# Minibinder variants against a Paenibacillus pentapeptide repeat-containing protein

The target is a pentapeptide repeat-containing protein from Paenibacillus.

Target sequence: MAFKAMNQNLALKFELHKKWVETSGQEGEKLRLQEVDFQHYELTGLCLEQSYMTSCNFDNLSLNNMDFHASVLISSTYNDAELVDVDFYKSDLWYAEFSNATLNGVRFARGDFWETDFKRATIIDCNFSASSFSLTDFSSASLINVDISESRFEGVS

Starting binder sequence: MKKVDIEKIFIKHFSKHDPETVTFRRVARDIMLELLKEYGIKKPSSKIFDEIYDLYLEYKKKYGNGNTYSDNLSDDDN

Structure prediction before any mutation:
């Protein structure tokens, strides 16, 4: 289902990426995007795993059952977004923003959160286990039933 | 002002790791720390990250066992 059609170039990139994932890199092309604003696109059914997306904007979206695992998501934003049952397993979220987001049932395990912004986020039933946190900002965040076992925490010094 | 030469910094840090097991995350973290400490750059630009990523893929291809698409970054669930 689509609210707005992606432009042809972007739609082709997603099509090639899906083929790349399905064939373990034998066909297609890995998704590499910079500074794409996704606020106007329907994301249901897109292959988002194993992507390289820097400075992409997912603000204000409601994301359900989406799979971003093993992705490079540097500086991408999810401010004021609602994420339910989303998977960021083994993802790099350096400088990513989740300010004022609602995160419910999100798998952040084995992630990297260098300077990631979670200010004022509501974080419920999320798994951050075996993750790295450096200069990560949880100011005014609400964390309920959050797993941080085996995680590493580093400050700037 | 110091000029940032990402390739030179990448080569410096790459030699510290086994090319077959090193990850983008590990090399990029070392570079980020140097940019912060030696150059005062807290948040590198997307262009800098793209350059690091391209260099990483090139070195994995040359010295590791990866293909140019480097799907090994994405397949490890264990």
């Amino acid at each position: 289902m689509a609210f707005k059609a992606m432009n042809q170039n972007l739609a082709l990139k997603f099509e090639l990426h899906k083929k790349w994932v399905e064939t373990s890199g034998q066909e297609g092309e890995k998704l590499r995007l910079q500074e794409v604003d996704f606020q106007h696109y329907e994301l249901t059914g897109l292959c988002l795993e194993q992507s390289y997306m820097t400075s992409c904007n997912f603000d204000n979206l409601s994301l359900n059952n989406m799979d971003f695992h093993a992705s490079v998501l540097i500086s991408s934003t999810y401010n004021d977004a609602e994420l339910v049952d989303v998977d960021f397993y083994k993802s790099d979220l350096w400088y990513a923003e989740f300010s004022n987001a609602t995160l419910n049932g999100v798998r952040f395990a084995r992630g990297d959160f260098w300077e990631t912004d979670f200010k004022r986020a509501t974080i419920i039933d999320c798994n951050f286990s075996a993750s790295s946190f450096s200069l990560t900002d949880f100011s005014s965040a609400s964390l309920i039933n959050v797993d941080i076992s085996e995680s590493r925490f580093e400050g700037v010094s | 002002m110091k000029k940032v030469d990402i390739e030179k910094i990448f080569i410096k840090h790459f030699s510290k790791h086994d090319p077959e097991t090193v990850t983008f995350r590990r090399v990029a973290r070392d570079i980020m720390l140097e940019l912060l400490k030696e150059y005062g750059i807290k948040k590198p630009s997307s262009k800098i990250f793209d350059e690091i990523y391209d260099l990483y893929l090139e070195y994995k291809k040359k010295y590791g066992n990866g293909n140019t698409y480097s799907d090994n970054l994405s397949d490890d669930d264990n």

All structures and binding changes described here are computational predictions, not measurements.

## 1. R25G and D71W

Binder Arg25, in helix 2, forms a salt bridge with target Asp92, lies against Trp94 and hydrogen-bonds to the backbone of Lys90, Ser91 and Arg110. Binder Asp71 makes no steady contact. With R25G and D71W, the binder is predicted to underperform the starting design, which remains the parent. Both new residues only graze the target, and binder Lys42 loses its salt bridge to target Glu115. Removing the well-connected arginine side chain is the likeliest cost.

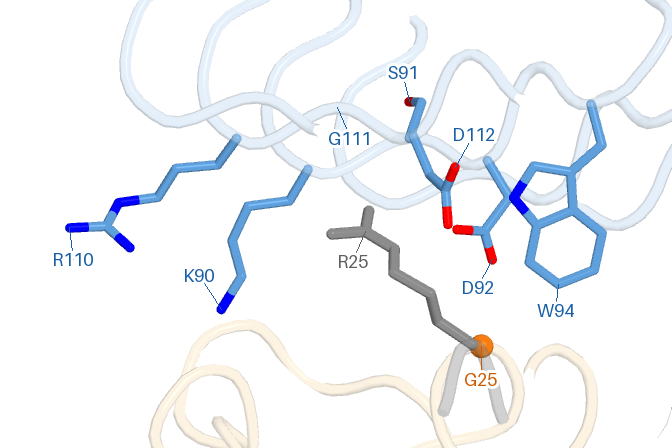
R25G near target Asp92 and Trp94, with the old side chain in gray, the new in orange and target residues in blue. Here and below, any dashes link polar atoms that lie close in one sampled model; only those that persist from model to model count as bonds in the text.

## 2. M32R and K43R

Binder Met32, in helix 2, rests on target Trp94, Tyr95 and Trp114, and the binder's loop residue Lys43 touches Tyr95. For the M32R/K43R variant, the interface is predicted to bind better, and both mutations are carried forward. Binder Arg32 retains the tryptophan contacts and pairs with target Asp112, while Arg43 takes over the Glu115 salt bridge from binder Lys42. Arginine plausibly suits both sites because it can lie along aromatic rings while reaching an acid.

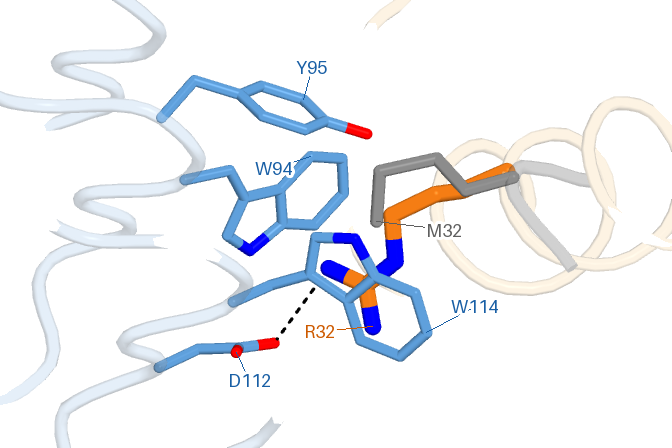
M32R beside target Trp94, Tyr95, Asp112 and Trp114.

## 3. R29Q, R32K, K42R and S46Q

Binder Arg29 and Arg32 both contact target Trp94 and pair with Asp112. Binder Lys42 skims the surface, and Ser46 hydrogen-bonds to target Ser55. Under these four mutations, predicted affinity falls sharply. Neither Gln29 nor Lys32 forms a salt bridge with target Asp112, although Gln29 hydrogen-bonds to it. Binder Arg42 gains a salt bridge to target Glu115, and Gln46 keeps the Ser55 bond. Weaker charge pairing along helix 2 may contribute, but no mutation is isolated.

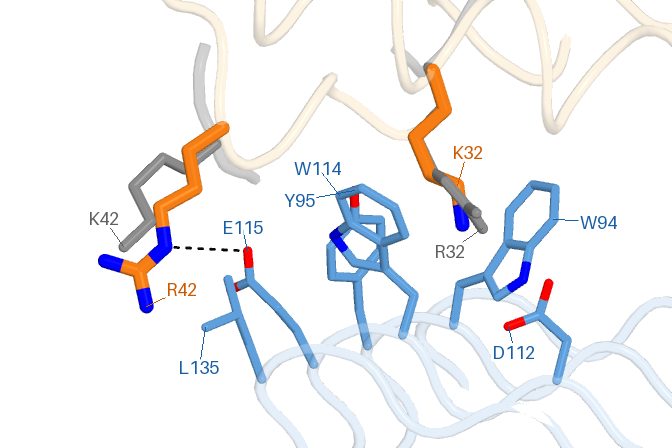
R32K and K42R near target Trp94, Trp114 and Glu115.

## 4. R25Y and T68I

Binder Arg25 engages target Asp92 and the Lys90 backbone, whereas Thr68 has no stable partner. If R25Y and T68I are introduced, the target is expected to find the binder a tighter partner, and this variant becomes the parent. Tyr25 lies against target Trp94 and hydrogen-bonds to Asp112, which loses its salt bridge to binder Arg29. Ile68 meets target Lys30, and binder Leu73 settles against Lys90 and Ser91. Added nonpolar contact may outweigh the lost charge pairs.

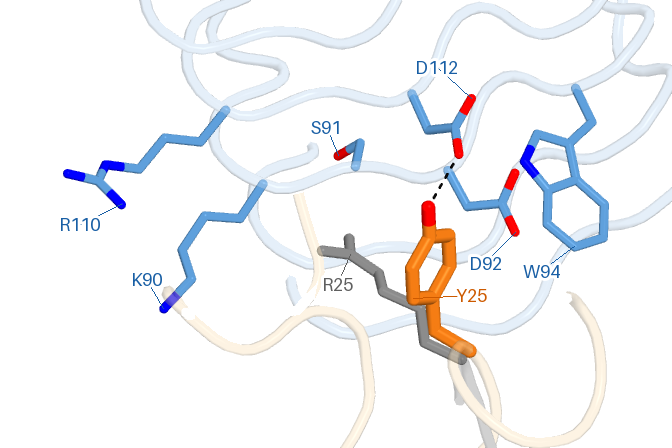
R25Y among target Asp92, Trp94 and Asp112.

## 5. R43M and Y53H

Binder Arg43 touches target Tyr95 and pairs with Glu115, while Tyr53, in helix 3, rests against target Arg32 and Tyr52. With R43M and Y53H, the binder is predicted to fall far short of the parent. No reliable binding mode emerges. Methionine cannot form the salt bridge and histidine offers a smaller ring, so either change could be responsible.

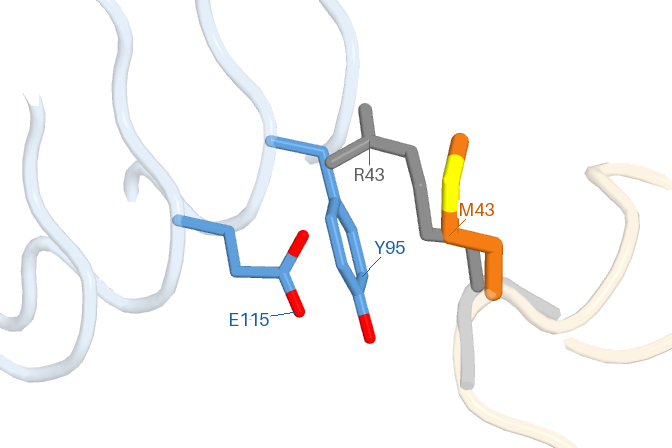
R43M near target Tyr95 and Glu115, with the variant superposed on the parent's pose.

## 6. R32E and D50T

Binder Arg32 lies across target Trp94 and Trp114. Binder Asp50, in helix 3, touches target Gln34 and hydrogen-bonds to Tyr52 and Thr54. For the R32E/D50T variant, modelled binding is much worse, and the binder's placement is uncertain. Glutamate would bring negative charge near target Asp112, and threonine probably cannot reproduce the carboxylate's hydrogen bonds.

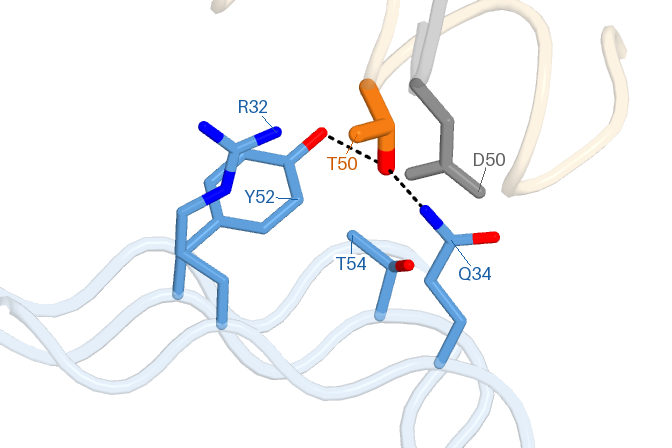
D50T beside target Gln34, Tyr52 and Thr54.

## 7. Y25F, P44L, Y53F and L73E

Binder Tyr25 hydrogen-bonds to target Asp112, and binder Pro44 touches target Tyr95. Binder Tyr53 contacts target Arg32 and Tyr52, and binder Leu73 contacts target Lys90, Ser91 and Gly111. Under these mutations, computed affinity drops steeply, with no dependable pose. The variant removes two hydroxyls, frees a proline-constrained loop and puts charge in place of a nonpolar contact; these effects cannot be separated.

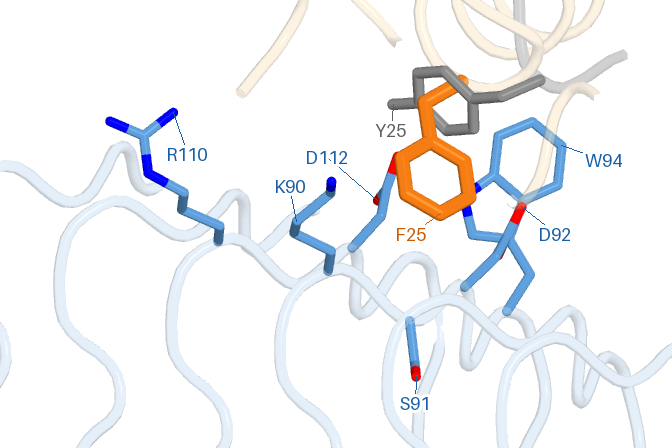
Y25F near target Trp94 and Asp112.

## 8. F24I and I68P

Binder Phe24 sits against target Tyr52 and Val72, and binder Ile68 against target Lys30. If F24I and I68P are introduced, the target is predicted to find a far looser partner. The complex cannot be modelled with confidence. Isoleucine may cover the patch less well than a flat ring, and proline may distort the loop.

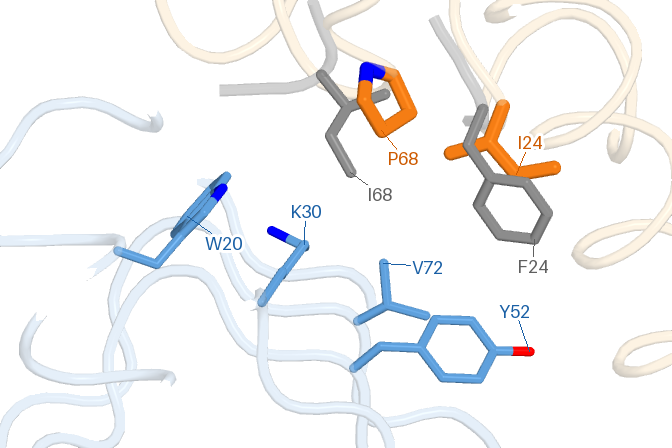
F24I and I68P near target Tyr52, Val72, Trp20 and Lys30.

## 9. R32V, K42W, S46T and K47Y

Binder Arg32 spans target Trp94 and Trp114, and Ser46 bonds to target Ser55. Binder Lys42 and Lys47 make only glancing contact. With these four mutations, the binder is predicted to underperform the parent by a wide margin. Val32 reaches only target Trp114, Thr46 keeps the hydrogen bond and adds target Thr54, and both new aromatics remain peripheral. Shortening residue 32 is a plausible cause.

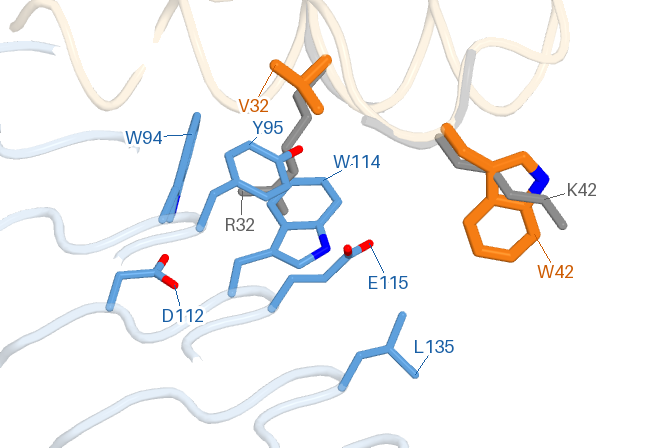
R32V and K42W near target Trp94, Trp114 and Glu115.

## 10. D50M and S74E

Binder Asp50 hydrogen-bonds to target Tyr52 and Thr54, while Ser74 brushes target Lys90. For the D50M/S74E variant, the interface is predicted to bind much more weakly. Met50 touches target Arg32, Gln34 and Tyr52 but makes no hydrogen bonds. Glu74 gains a backbone bond to target Lys90, and binder Arg43 switches from target Glu115 to Glu97. Nonpolar contact seems a poor replacement for the aspartate's polar network.

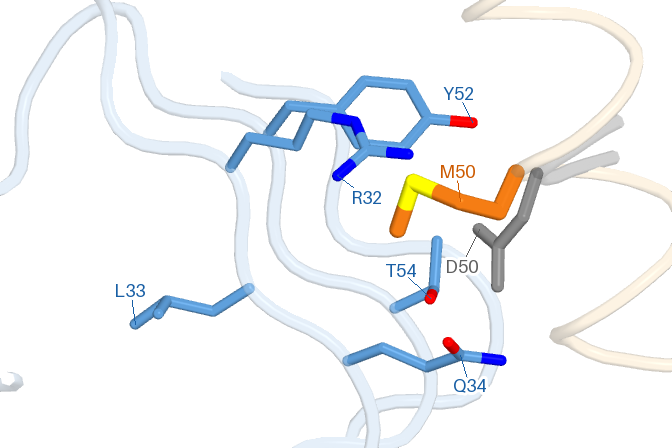
D50M beside target Arg32, Gln34, Tyr52 and Thr54.

## 11. F49V and D75Y

Binder Phe49, in helix 3, nestles against target Ile74, Trp94 and Tyr95, and binder Asp75 pairs with target Lys90. Under F49V and D75Y, predicted affinity goes down substantially. Val49 retains only target Ile74, Tyr75 finds no lasting partner, and binder Arg43 loses target Glu115. Valine is probably too small for this hydrophobic site, though the lost salt bridges may also matter.

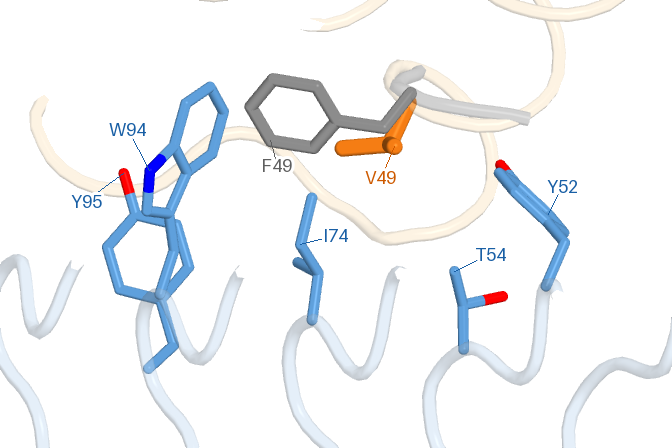
F49V among target Ile74, Trp94 and Tyr95.

## 12. F24H, R32Y, D54E and L73K

Binder Phe24 contacts target Tyr52 and Val72, and binder Arg32 contacts target Trp94 and Trp114. Binder Asp54 pairs with target Arg32, and binder Leu73 adjoins target Lys90. With all four replaced, the target is expected to find a much looser partner. No trustworthy pose results. Lysine near target Lys90 and Arg110 could be repelled, but any of these mutations might contribute.

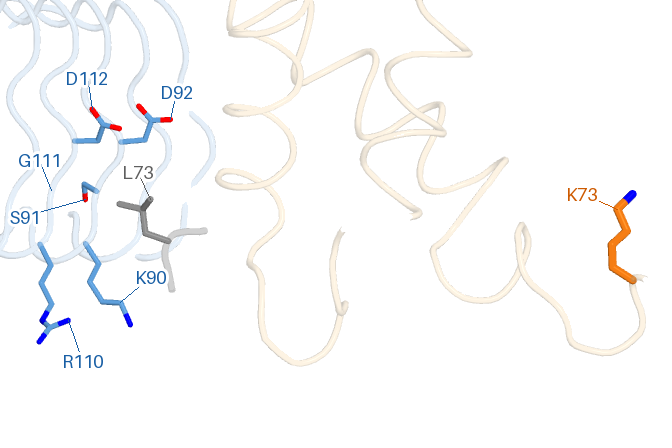
L73K near target Lys90 and Arg110, with the variant superposed on the parent's pose.

## 13. R32V and I68F

Binder Arg32 covers target Trp94 and Trp114, and Ile68 touches target Lys30. With R32V and I68F, the binder is predicted to perform far below the parent. Val32 again misses target Trp94. Phe68 trades target Lys30 for a marginal contact with Trp20, and binder Tyr69 loses its hydrogen bond to target Gln50. Both Val32 variants fare badly, suggesting that this position needs length, although neither tests valine alone.

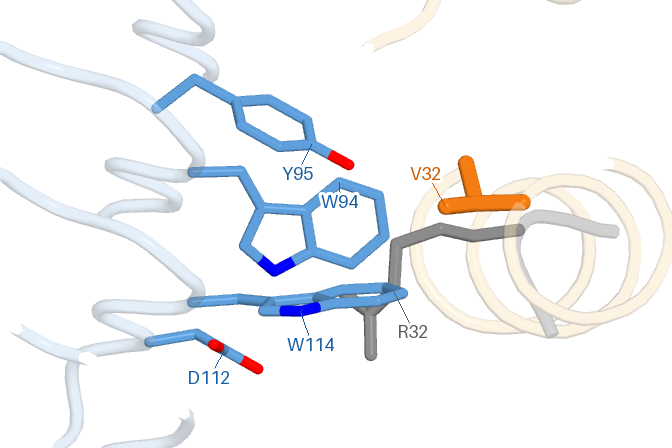
R32V beside target Trp94 and Trp114.

## 14. F49M and D54L

Binder Phe49 contacts target Ile74, Trp94 and Tyr95, and binder Asp54 forms a salt bridge with target Arg32. For the F49M/D54L variant, computed binding is far worse, and no well-defined complex is obtained. Flexible methionine may replace the ring poorly, and leucine cannot pair with the arginine.

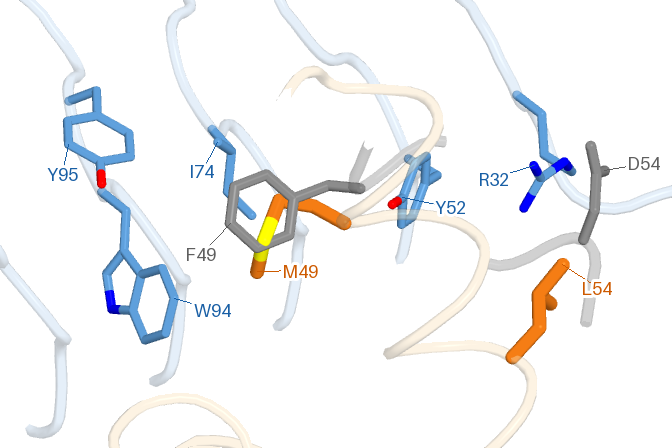
F49M and D54L near target Arg32, Ile74, Trp94 and Tyr95.

## 15. R32K and N72F

Binder Arg32 rests on target Trp94 and Trp114, and binder Asn72 hydrogen-bonds to the backbone of target Ala70. Under R32K and N72F, predicted affinity holds roughly steady, and the parent is retained. Lys32 keeps both tryptophans and adds target Tyr95, while Phe72 lies against target Ala70 and Lys90. A long, positive side chain appears sufficient at 32, so R32K alone probably does not explain variant 3.

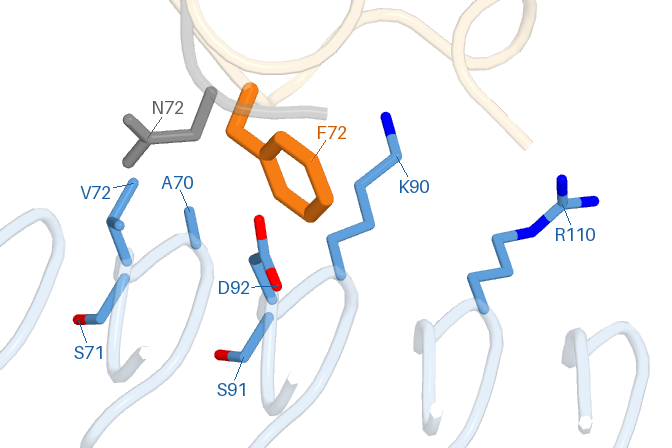
N72F near target Ala70 and Lys90.

## 16. F24Y, D30E, S46T and N72Y

Binder Phe24 contacts target Tyr52 and Val72, while Asp30 has no steady partner. Binder Ser46 bonds to target Ser55, and Asn72 to the target Ala70 backbone. If these four mutations are introduced, the target is predicted to find a tighter partner, and the variant becomes the parent. Tyr24 preserves the ring's contacts, Glu30 stays off the interface, and Tyr72 only skims target Lys90. Thr46 fits against target Thr54 and hydrogen-bonds to Ser75, while binder Pro44 now meets target Trp114 and forms a backbone bond to Tyr95. This local adjustment may help, but S46T also appears in variant 9, and the contacts do not single out a cause.

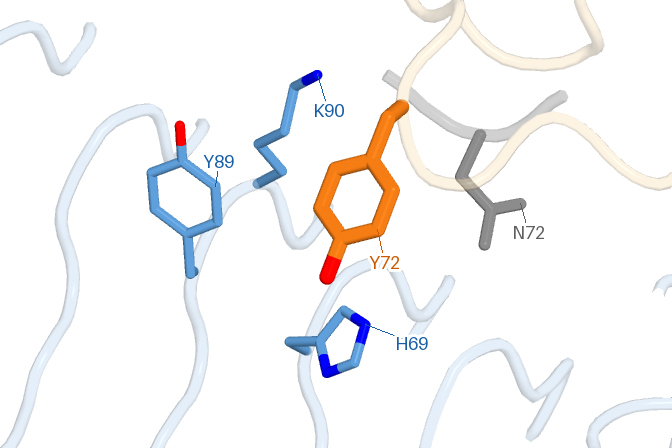
N72Y near target His69, Tyr89 and Lys90, with the previous binder superposed on the new pose.

## 17. Y25R and I31V

Binder Tyr25 touches target Asp92 and Trp94 and hydrogen-bonds to Asp112, whereas Ile31 makes no steady contact. With Y25R and I31V, the binder is predicted to underperform the parent, which is kept. Arg25 pairs with target Asp92 but leaves Trp94, and binder Arg29 and Arg32 regain salt bridges to target Asp112. Val31 stays clear of the target. Together with variant 4, this suggests that tyrosine at 25 is worth more than the added charge pairs.

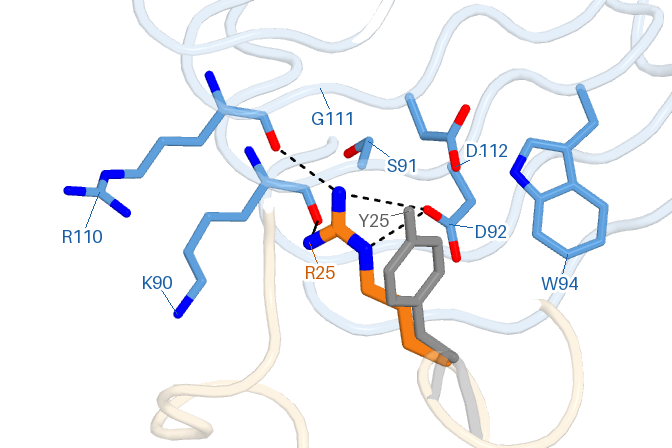
Y25R among target Lys90, Asp92, Trp94 and Asp112.

## Final design and interface preferences

The best design is variant 16, which carries F24Y, R25Y, D30E, M32R, K43R, S46T, T68I and N72Y. It is predicted to bind far better than the starting design, with a confidently modelled interface.

Final binder sequence: MKKVDIEKIFIKHFSKHDPETVTYYRVAREIRLELLKEYGIKRPSTKIFDEIYDLYLEYKKKYGNGNIYSDYLSDDDN

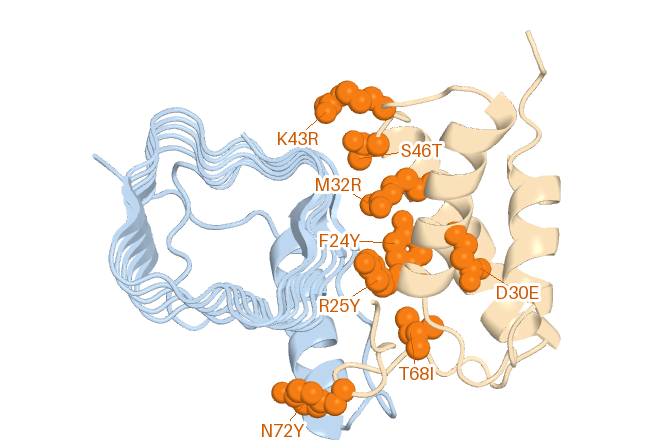
The final complex, with the target in pale blue, the binder in pale orange and side chains that differ from the start as orange spheres.

The predictions favor a binder that covers the target's exposed aromatics and satisfies the polar groups around them, although every variant combines mutations and single-position preferences are inferred. Around target Trp94 and Trp114, they favor tyrosine at binder position 25, which also bonds to Asp112, a long positive side chain at 32 and phenylalanine at 49. Near target Tyr52, they favor tyrosine or phenylalanine at 24 and tyrosine at 53.

The preferred polar partners are binder Arg43 for target Glu115, binder Asp50 for target Gln34, Tyr52 and Thr54, and binder Asp54 for target Arg32. A small hydroxyl-bearing residue at binder position 46 and isoleucine at 68 suit the edges.

The changes to avoid are shortening or acidifying binder residue 32, removing the rings at 24, 25 or 49, and replacing Arg43, Asp50 or Asp54 with nonpolar residues. Extra salt bridges gained at the expense of aromatic contact do not appear to improve predicted binding.